# Designing a minibinder against a helix-turn-helix domain protein

The target is a helix-turn-helix domain protein: MTQLTLKMLRVRNNWTQEQAAKKVGVSKETWSNWENYKTYPDIPKLKKIESVFEISYNDINFLDKITV

The starting binder is: QSGLSKKEQIEEEAREIIALAKDVLREIRKRIKKLARKKNKKAAKKLERQADSLEKKIDRYEANPSRFNLKEDALAIFDGLDDLIDAIDKLAKQ

Modelled complex:
Amino acid sequence: MTQLTLKMLRVRNNWTQEQAAKKVGVSKETWSNWENYKTYPDIPKLKKIESVFEISYNDINFLDKITV
Amino acid sequence: QSGLSKKEQIEEEAREIIALAKDVLREIRKRIKKLARKKNKKAAKKLERQADSLEKKIDRYEANPSRFNLKEDALAIFDGLDDLIDAIDKLAKQ
Repeated sequence: MTQLTLKMLRVRNNWTQEQAAKKVGVSKETWSNWENYKTYPDIPKLKKIESVFEISYNDINFLDKITV
Repeated sequence: QSGLSKKEQIEEEAREIIALAKDVLREIRKRIKKLARKKNKKAAKKLERQADSLEKKIDRYEANPSRFNLKEDALAIFDGLDDLIDAIDKLAKQ
């Protein structure tokens, strides 16, 4: 199963960073920092991401690379 | 997947990413057509040319997934898709 990055999940939904941030309840800047691997979501935010994107956190790639 | 070679695993991952990119681009084209109906034909035509260029790149990788770099090419494609999404949003707000 292919793990998708946060950027890929957002782009899959055809959302801008601002739109994704609003869905998750964070600032655009917070979302951008997650996508660029500067910070990562805490557990409450991970649960929100799972709900918004309908995906398990185990299927999300939070690393700065795609691996097989 | 332990029965697949490393090369085969990489190519399968490439095909999945390429398929995803094609799905996203299909939705992007629907949104560009919506912009064209709002009498912003020049801007919509520019976005269609940008989408055409990206689609040609995606199609070449689809024909030969072994040439697809899972990190660099995926990033370039998704940056291109993201650029289109942003441009559409900005024009829709004008």

All structures and binding outcomes here are computed predictions, and none has been tested by experiment.

## Helix 1 and the target's N-terminal region

When introduced together into the starting binder, E13S and V24A improve predicted binding. Both sit in helix 1. Ser13 keeps glutamate's hydrogen bond and packing with the target's Thr2. Ala24 gives up target Arg12 but still touches Val11, and its backbone gains a hydrogen bond to Asn14. Smaller side chains may let the helix settle closer, though neither swap is tested alone. This candidate becomes the template, the best design so far, on which further swaps are made.

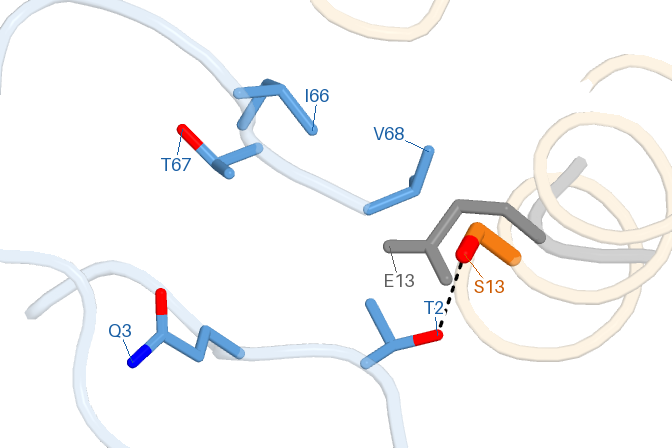
E13S near target Thr2 and Ile66 to Val68, with the old side chain gray, the new one orange and the target's residues blue. In every panel, a dashed line is a polar contact in that particular model; some don't hold up in repeat predictions, and the text doesn't count them.

Predicted binding, given E16Y and K93T, stays level. Tyr16 trades glutamate's hydrogen bonds to target Thr2 for packing against Thr2 and Leu4, perhaps an even exchange. In helix 3, Lys93 only grazes target Glu18, so threonine has little to lose. The template is unchanged.

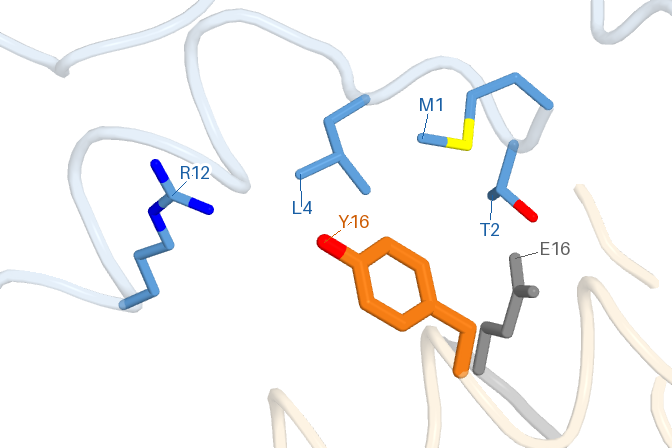
E16Y beside target Met1, Thr2, Leu4 and Arg12.

## The surface around target Val11 and Asn14

I'd call the combination of I10V, L75G and I85A a heavy loser for predicted binding. Val10 still packs against target Val68, and Leu75 had only brushed Lys7. Ile85 in helix 3, however, covers target Val11, Asn14, Trp15 and Thr16, whereas alanine scarcely reaches Asn14. That lost cover is a likely cause, although Gly75 may also loosen the helix. The swaps are dropped.

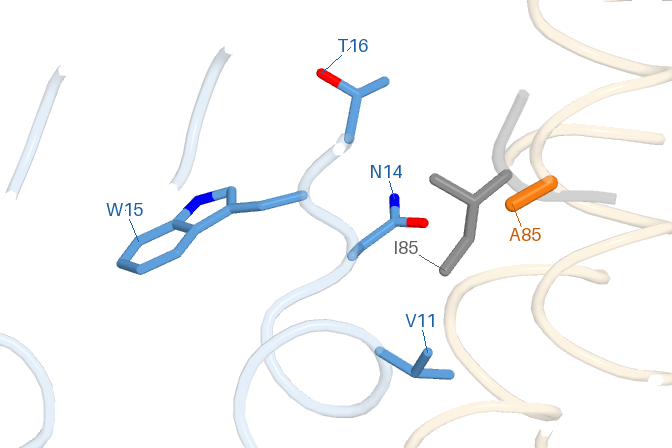
I85A with target Val11, Asn14, Trp15 and Thr16.

By the model's reckoning, the E16I, E27D and I28Q variant binds about as well as the template, which stays in place. Ile16 packs on target Thr2 without hydrogen bonding. Asp27 leaves target Asn14 for a salt bridge with Arg12. Gln28 gains a hydrogen bond to Asn14, while the binder's Ala24 and Arg31 each lose one. Gains and losses seem to cancel.

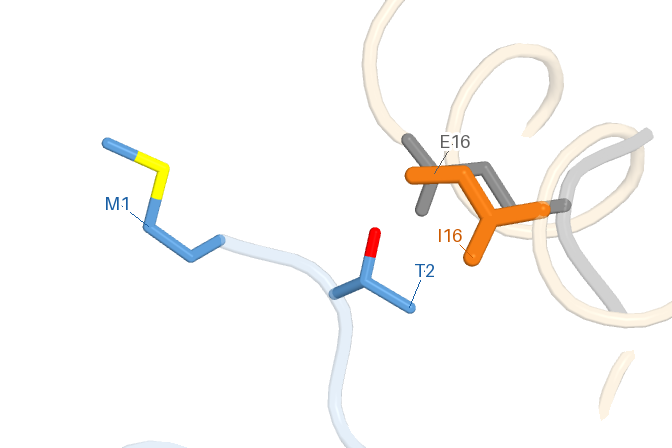
E16I next to target Met1 and Thr2.

Introduced into the template, L70I, L75A and D82N sharply impair predicted binding and are discarded. Ile70, in a loop, keeps leucine's contact with target Ile66, and Ala75 loses only a marginal one. In helix 3, Asp82 forms a salt bridge with target Arg10 and packs on Val11; neutral asparagine offers just a hydrogen bond to Arg10. The missing charge plausibly matters, though shrinking Leu75 could also disturb the binder's fold.

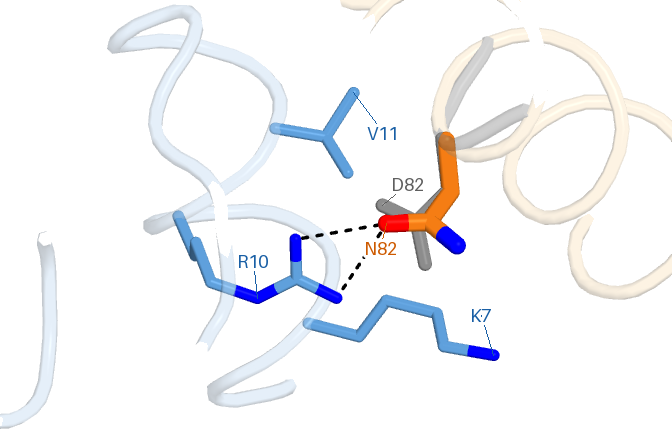
D82N with target Lys7, Arg10 and Val11.

Binding, given L81M and I85M in helix 3, is predicted to drop steeply. Both methionines still touch target Val11, but Met85 misses Thr16, and the binder's Asp89 loses its hydrogen bond to Gln19. These modest changes do not fully explain the drop. Flexible methionine may fit this surface less well than branched leucine and isoleucine, which the template keeps.

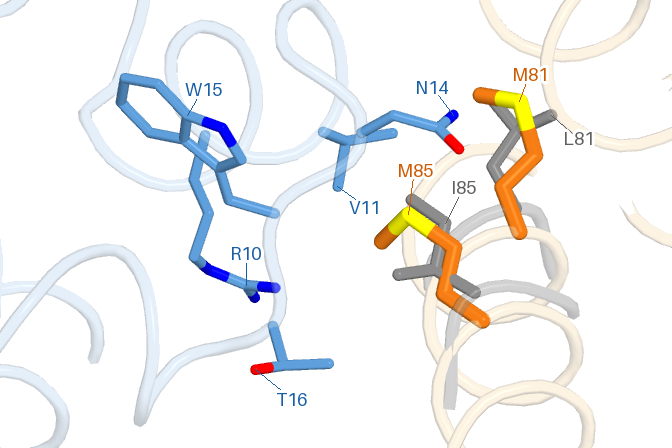
L81M and I85M facing target Arg10, Val11 and Asn14 to Thr16.

## The rim and the center of the interface

I'd call E16Q, R31K and K71S, taken together, neutral for predicted binding. Gln16 reproduces glutamate's contacts with target Thr2, so those need no charge. Lys31 lacks arginine's hydrogen bonds to Asn14. At the start of helix 3, Ser71 gives up lysine's contacts with target Asp64, including a salt bridge, and hydrogen bonds to the backbone of Ile66. Such exposed polar contacts may be cheap to rearrange. The template stands.

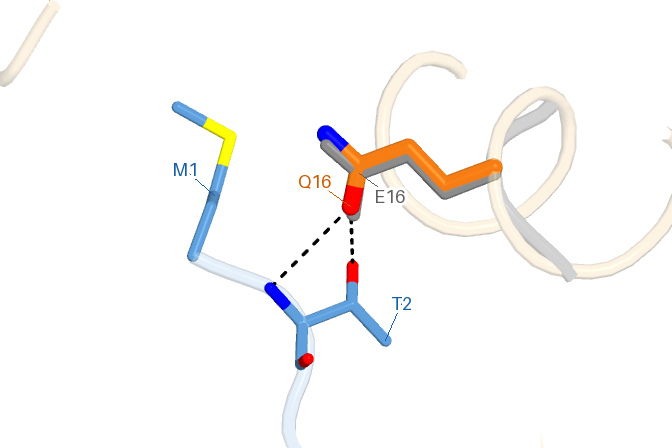
E16Q beside target Met1 and Thr2.

By the model's reckoning, the E16A, I28T and F78Q variant is a far weaker binder, and it is set aside. No reliable bound arrangement emerges, so only the old contacts can guide us. Glu16 has proved replaceable, and Ile28 hardly touches target Asn14. Phe78 in helix 3 lies on target Met8 and Val11, making its replacement by polar glutamine the main suspect.

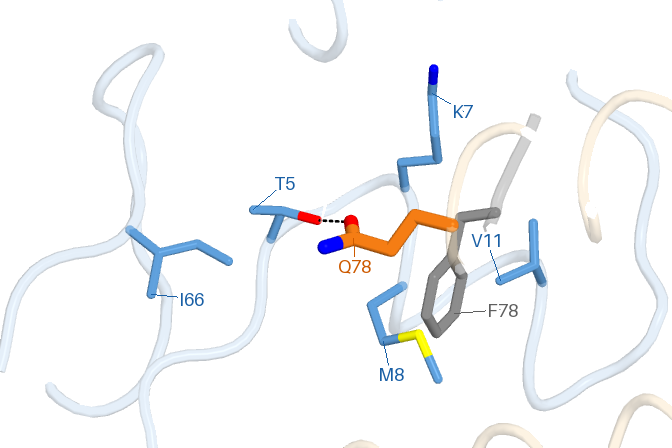
F78Q near target Lys7, Met8 and Val11.

When introduced into the template, D23I, K71S and A92E improve predicted binding. Asp23 in helix 1 has no lasting target contact, whereas Ile23 packs against Arg12, whose side chain has a nonpolar stem. Ser71 again bonds to the backbone of target Ile66, and position 92 makes no steady contact before or after. Since K71S also appeared in a neutral candidate, Ile23 is a plausible but unproven source of the gain. All three swaps enter the template.

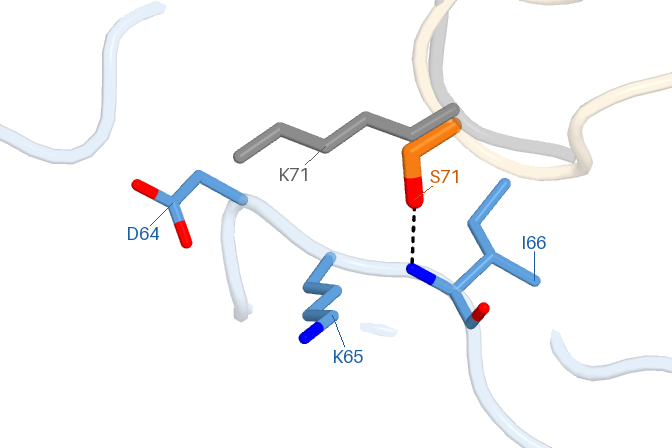
K71S with target Asp64, Lys65 and Ile66.

Predicted binding, given F78G and D89V, drops far below the new template's. Gly78 has no side chain to cover target Met8 and Val11, and the binder's Ala24 and Asp82 lose their packing on Val11 too. Val89 still touches target Thr16 but cannot make aspartate's hydrogen bond to Gln19. A hollow in the hydrophobic center probably costs most. Neither swap is kept.

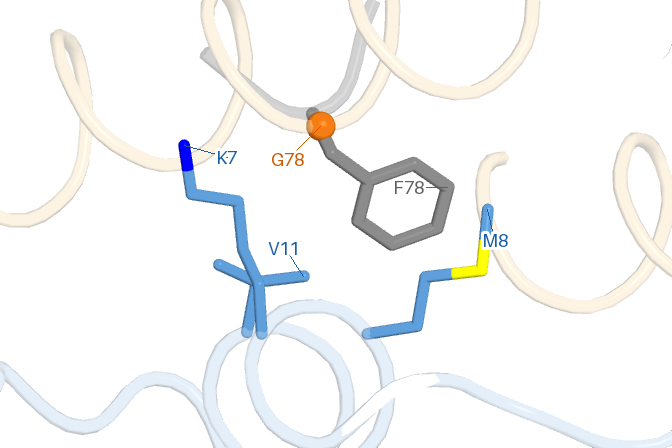
F78G opposite target Lys7, Met8 and Val11.

I'd call I23M, R31S and L70W together a big loser for predicted binding, and the template remains. Met23 loses isoleucine's packing on target Arg12, and Ser31 is too short to keep arginine's bonds to Asn14. Trp70 extends from target Ile66 to Thr2 and Val68, but the binder's Gln9 and Ile17 lose Val68 and Met8, respectively. The bulky ring may displace its neighbors: a side chain that touches more need not improve the interface.

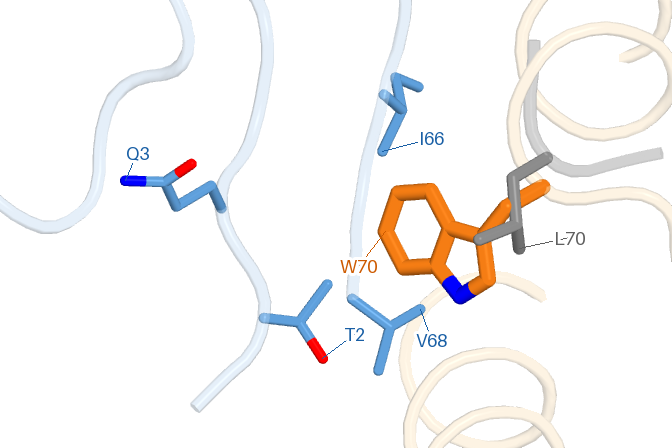
L70W among target Thr2, Gln3, Ile66 and Val68.

## The helix faces over target Met8, Val11 and Asn14

By the model's reckoning, the Q9R, R31K and L81F variant binds far more weakly, so it is not retained. Arg9 keeps glutamine's contact with target Val68, and Lys31, tolerated earlier, still hydrogen bonds to Asn14. Phe81 touches Val11 as leucine does, but the binder's Asp82 loses Val11 and lies near the like-charged target Glu35. The larger ring may push helix 3 out of position.

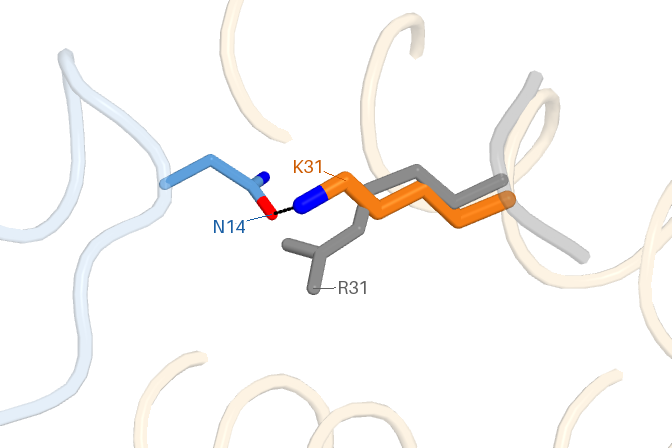
R31K beside target Asn14.

Introduced into the template, Q9L, L20Q and D82P severely impair predicted binding, and the model finds no convincing complex. Leu9 replaces a glutamine resting on target Val68. Gln20 puts a polar group where leucine packs on Leu4 and Arg12. Pro82 removes the charge paired with Arg10 and probably distorts helix 3. Blame cannot be divided, and all are dropped.

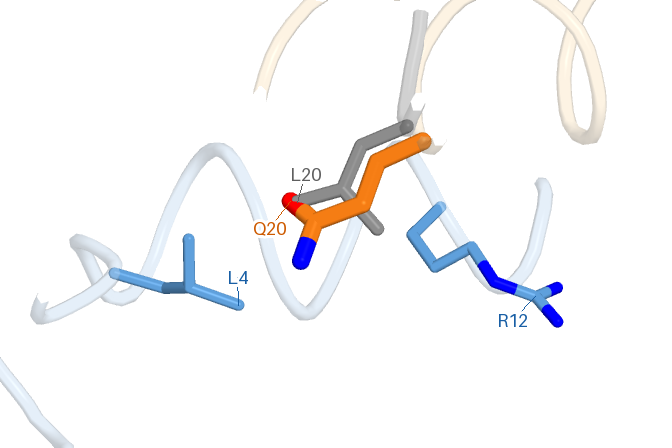
L20Q, laid onto the earlier design's pose, with target Leu4 and Arg12.

Binding, given E16T and F78V, is predicted to drop. Thr16 touches target Thr2 without glutamate's hydrogen bonds, a loss tolerated before. Val78 still contacts target Met8 and Val11 and adds Lys7, while the binder's Ile17 loses Thr2 and Ser71 loses its bond to Ile66. The decline is milder than in the other candidates altering Phe78, suggesting that a small hydrophobic group partly substitutes. The template is retained.

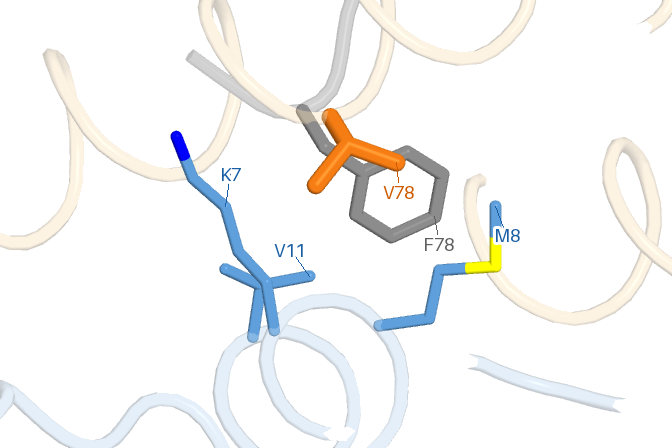
F78V against target Lys7, Met8 and Val11.

I'd call the pair Q1L and I28H a loser for predicted binding. Position 1, in the binder's opening loop, has no steady target contact either way. His28 packs on and hydrogen bonds to target Asn14, which isoleucine hardly reaches, but the binder's Arg31 loses a bond to Asn14 and Ala24 loses Val11. The new contact seems to come at the expense of existing ones, and neither swap is adopted.

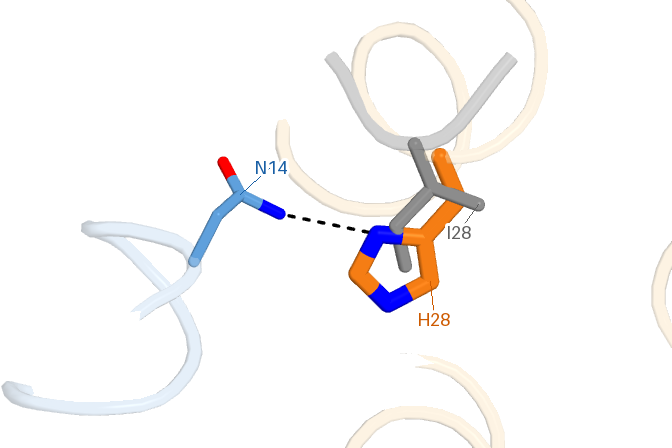
I28H next to target Asn14.

By the model's reckoning, the K6F and F78H variant is much weaker than the template, with no trustworthy docked structure. Phe6 cannot supply the side-chain hydrogen bonding available to Lys6, which bonds to the backbone of target Val68 from helix 1. His78 keeps a ring but is smaller and more polar, probably a poor match for Met8 and Val11. Both swaps are discarded.

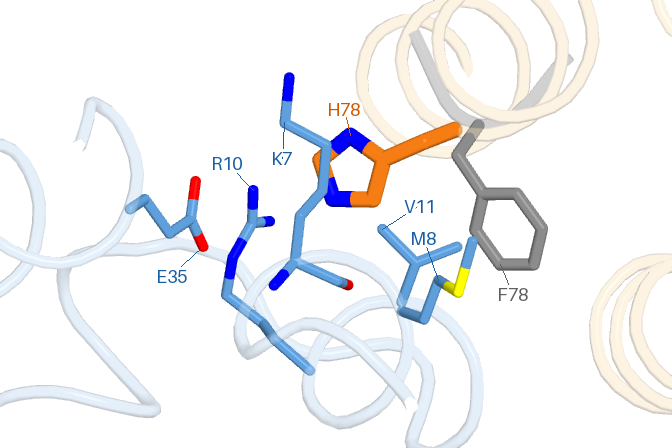
F78H, laid onto the earlier design's pose, near target Lys7, Met8, Arg10, Val11 and Glu35.

## What the target wants from a binder

The best design carries E13S, D23I, V24A, K71S and A92E. It has a confidently modelled interface and is predicted to bind far better than the starting binder: QSGLSKKEQIEESAREIIALAKIALREIRKRIKKLARKKNKKAAKKLERQADSLEKKIDRYEANPSRFNLSEDALAIFDGLDDLIDAIDKLEKQ

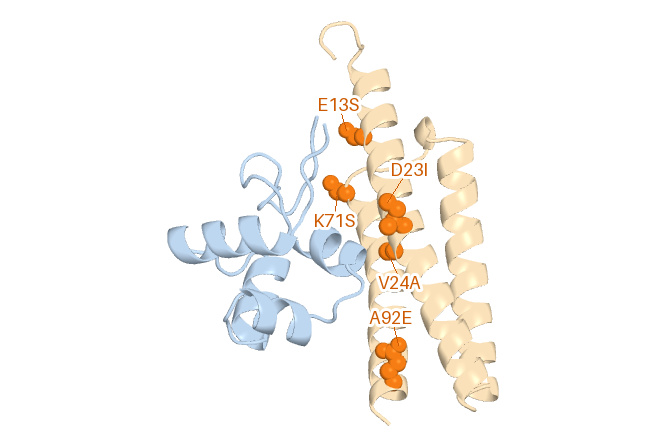
The final complex, with the target pale blue, the binder pale orange and side chains that differ from the start shown as orange spheres.

The predictions favor well-fitted hydrophobic cover over target Met8, Val11 and the neighboring surface: phenylalanine at binder position 78, leucine at 81 and isoleucine at 85. Beside these, they favor aspartate at 82 to pair with target Arg10, while the binder's Asp79 pairs with Lys7. Along helix 1, they favor Leu20 and Ile23 against target Arg12, a small Ala24 near Val11 and Asn14, and Ser13 at Thr2.

The rim appears more forgiving. Binder position 16 accepts tyrosine, isoleucine or glutamine in neutral candidates, position 31 can take lysine, and position 71 needs no positive charge.

The predictions argue against shrinking Phe78 or making it polar, removing the charge of Asp82, reshaping Leu81 or Ile85, trimming Leu75, and adding bulky rings that disturb neighboring contacts. Because every candidate combines swaps, these preferences are inferences from patterns, and no position's effect is established on its own.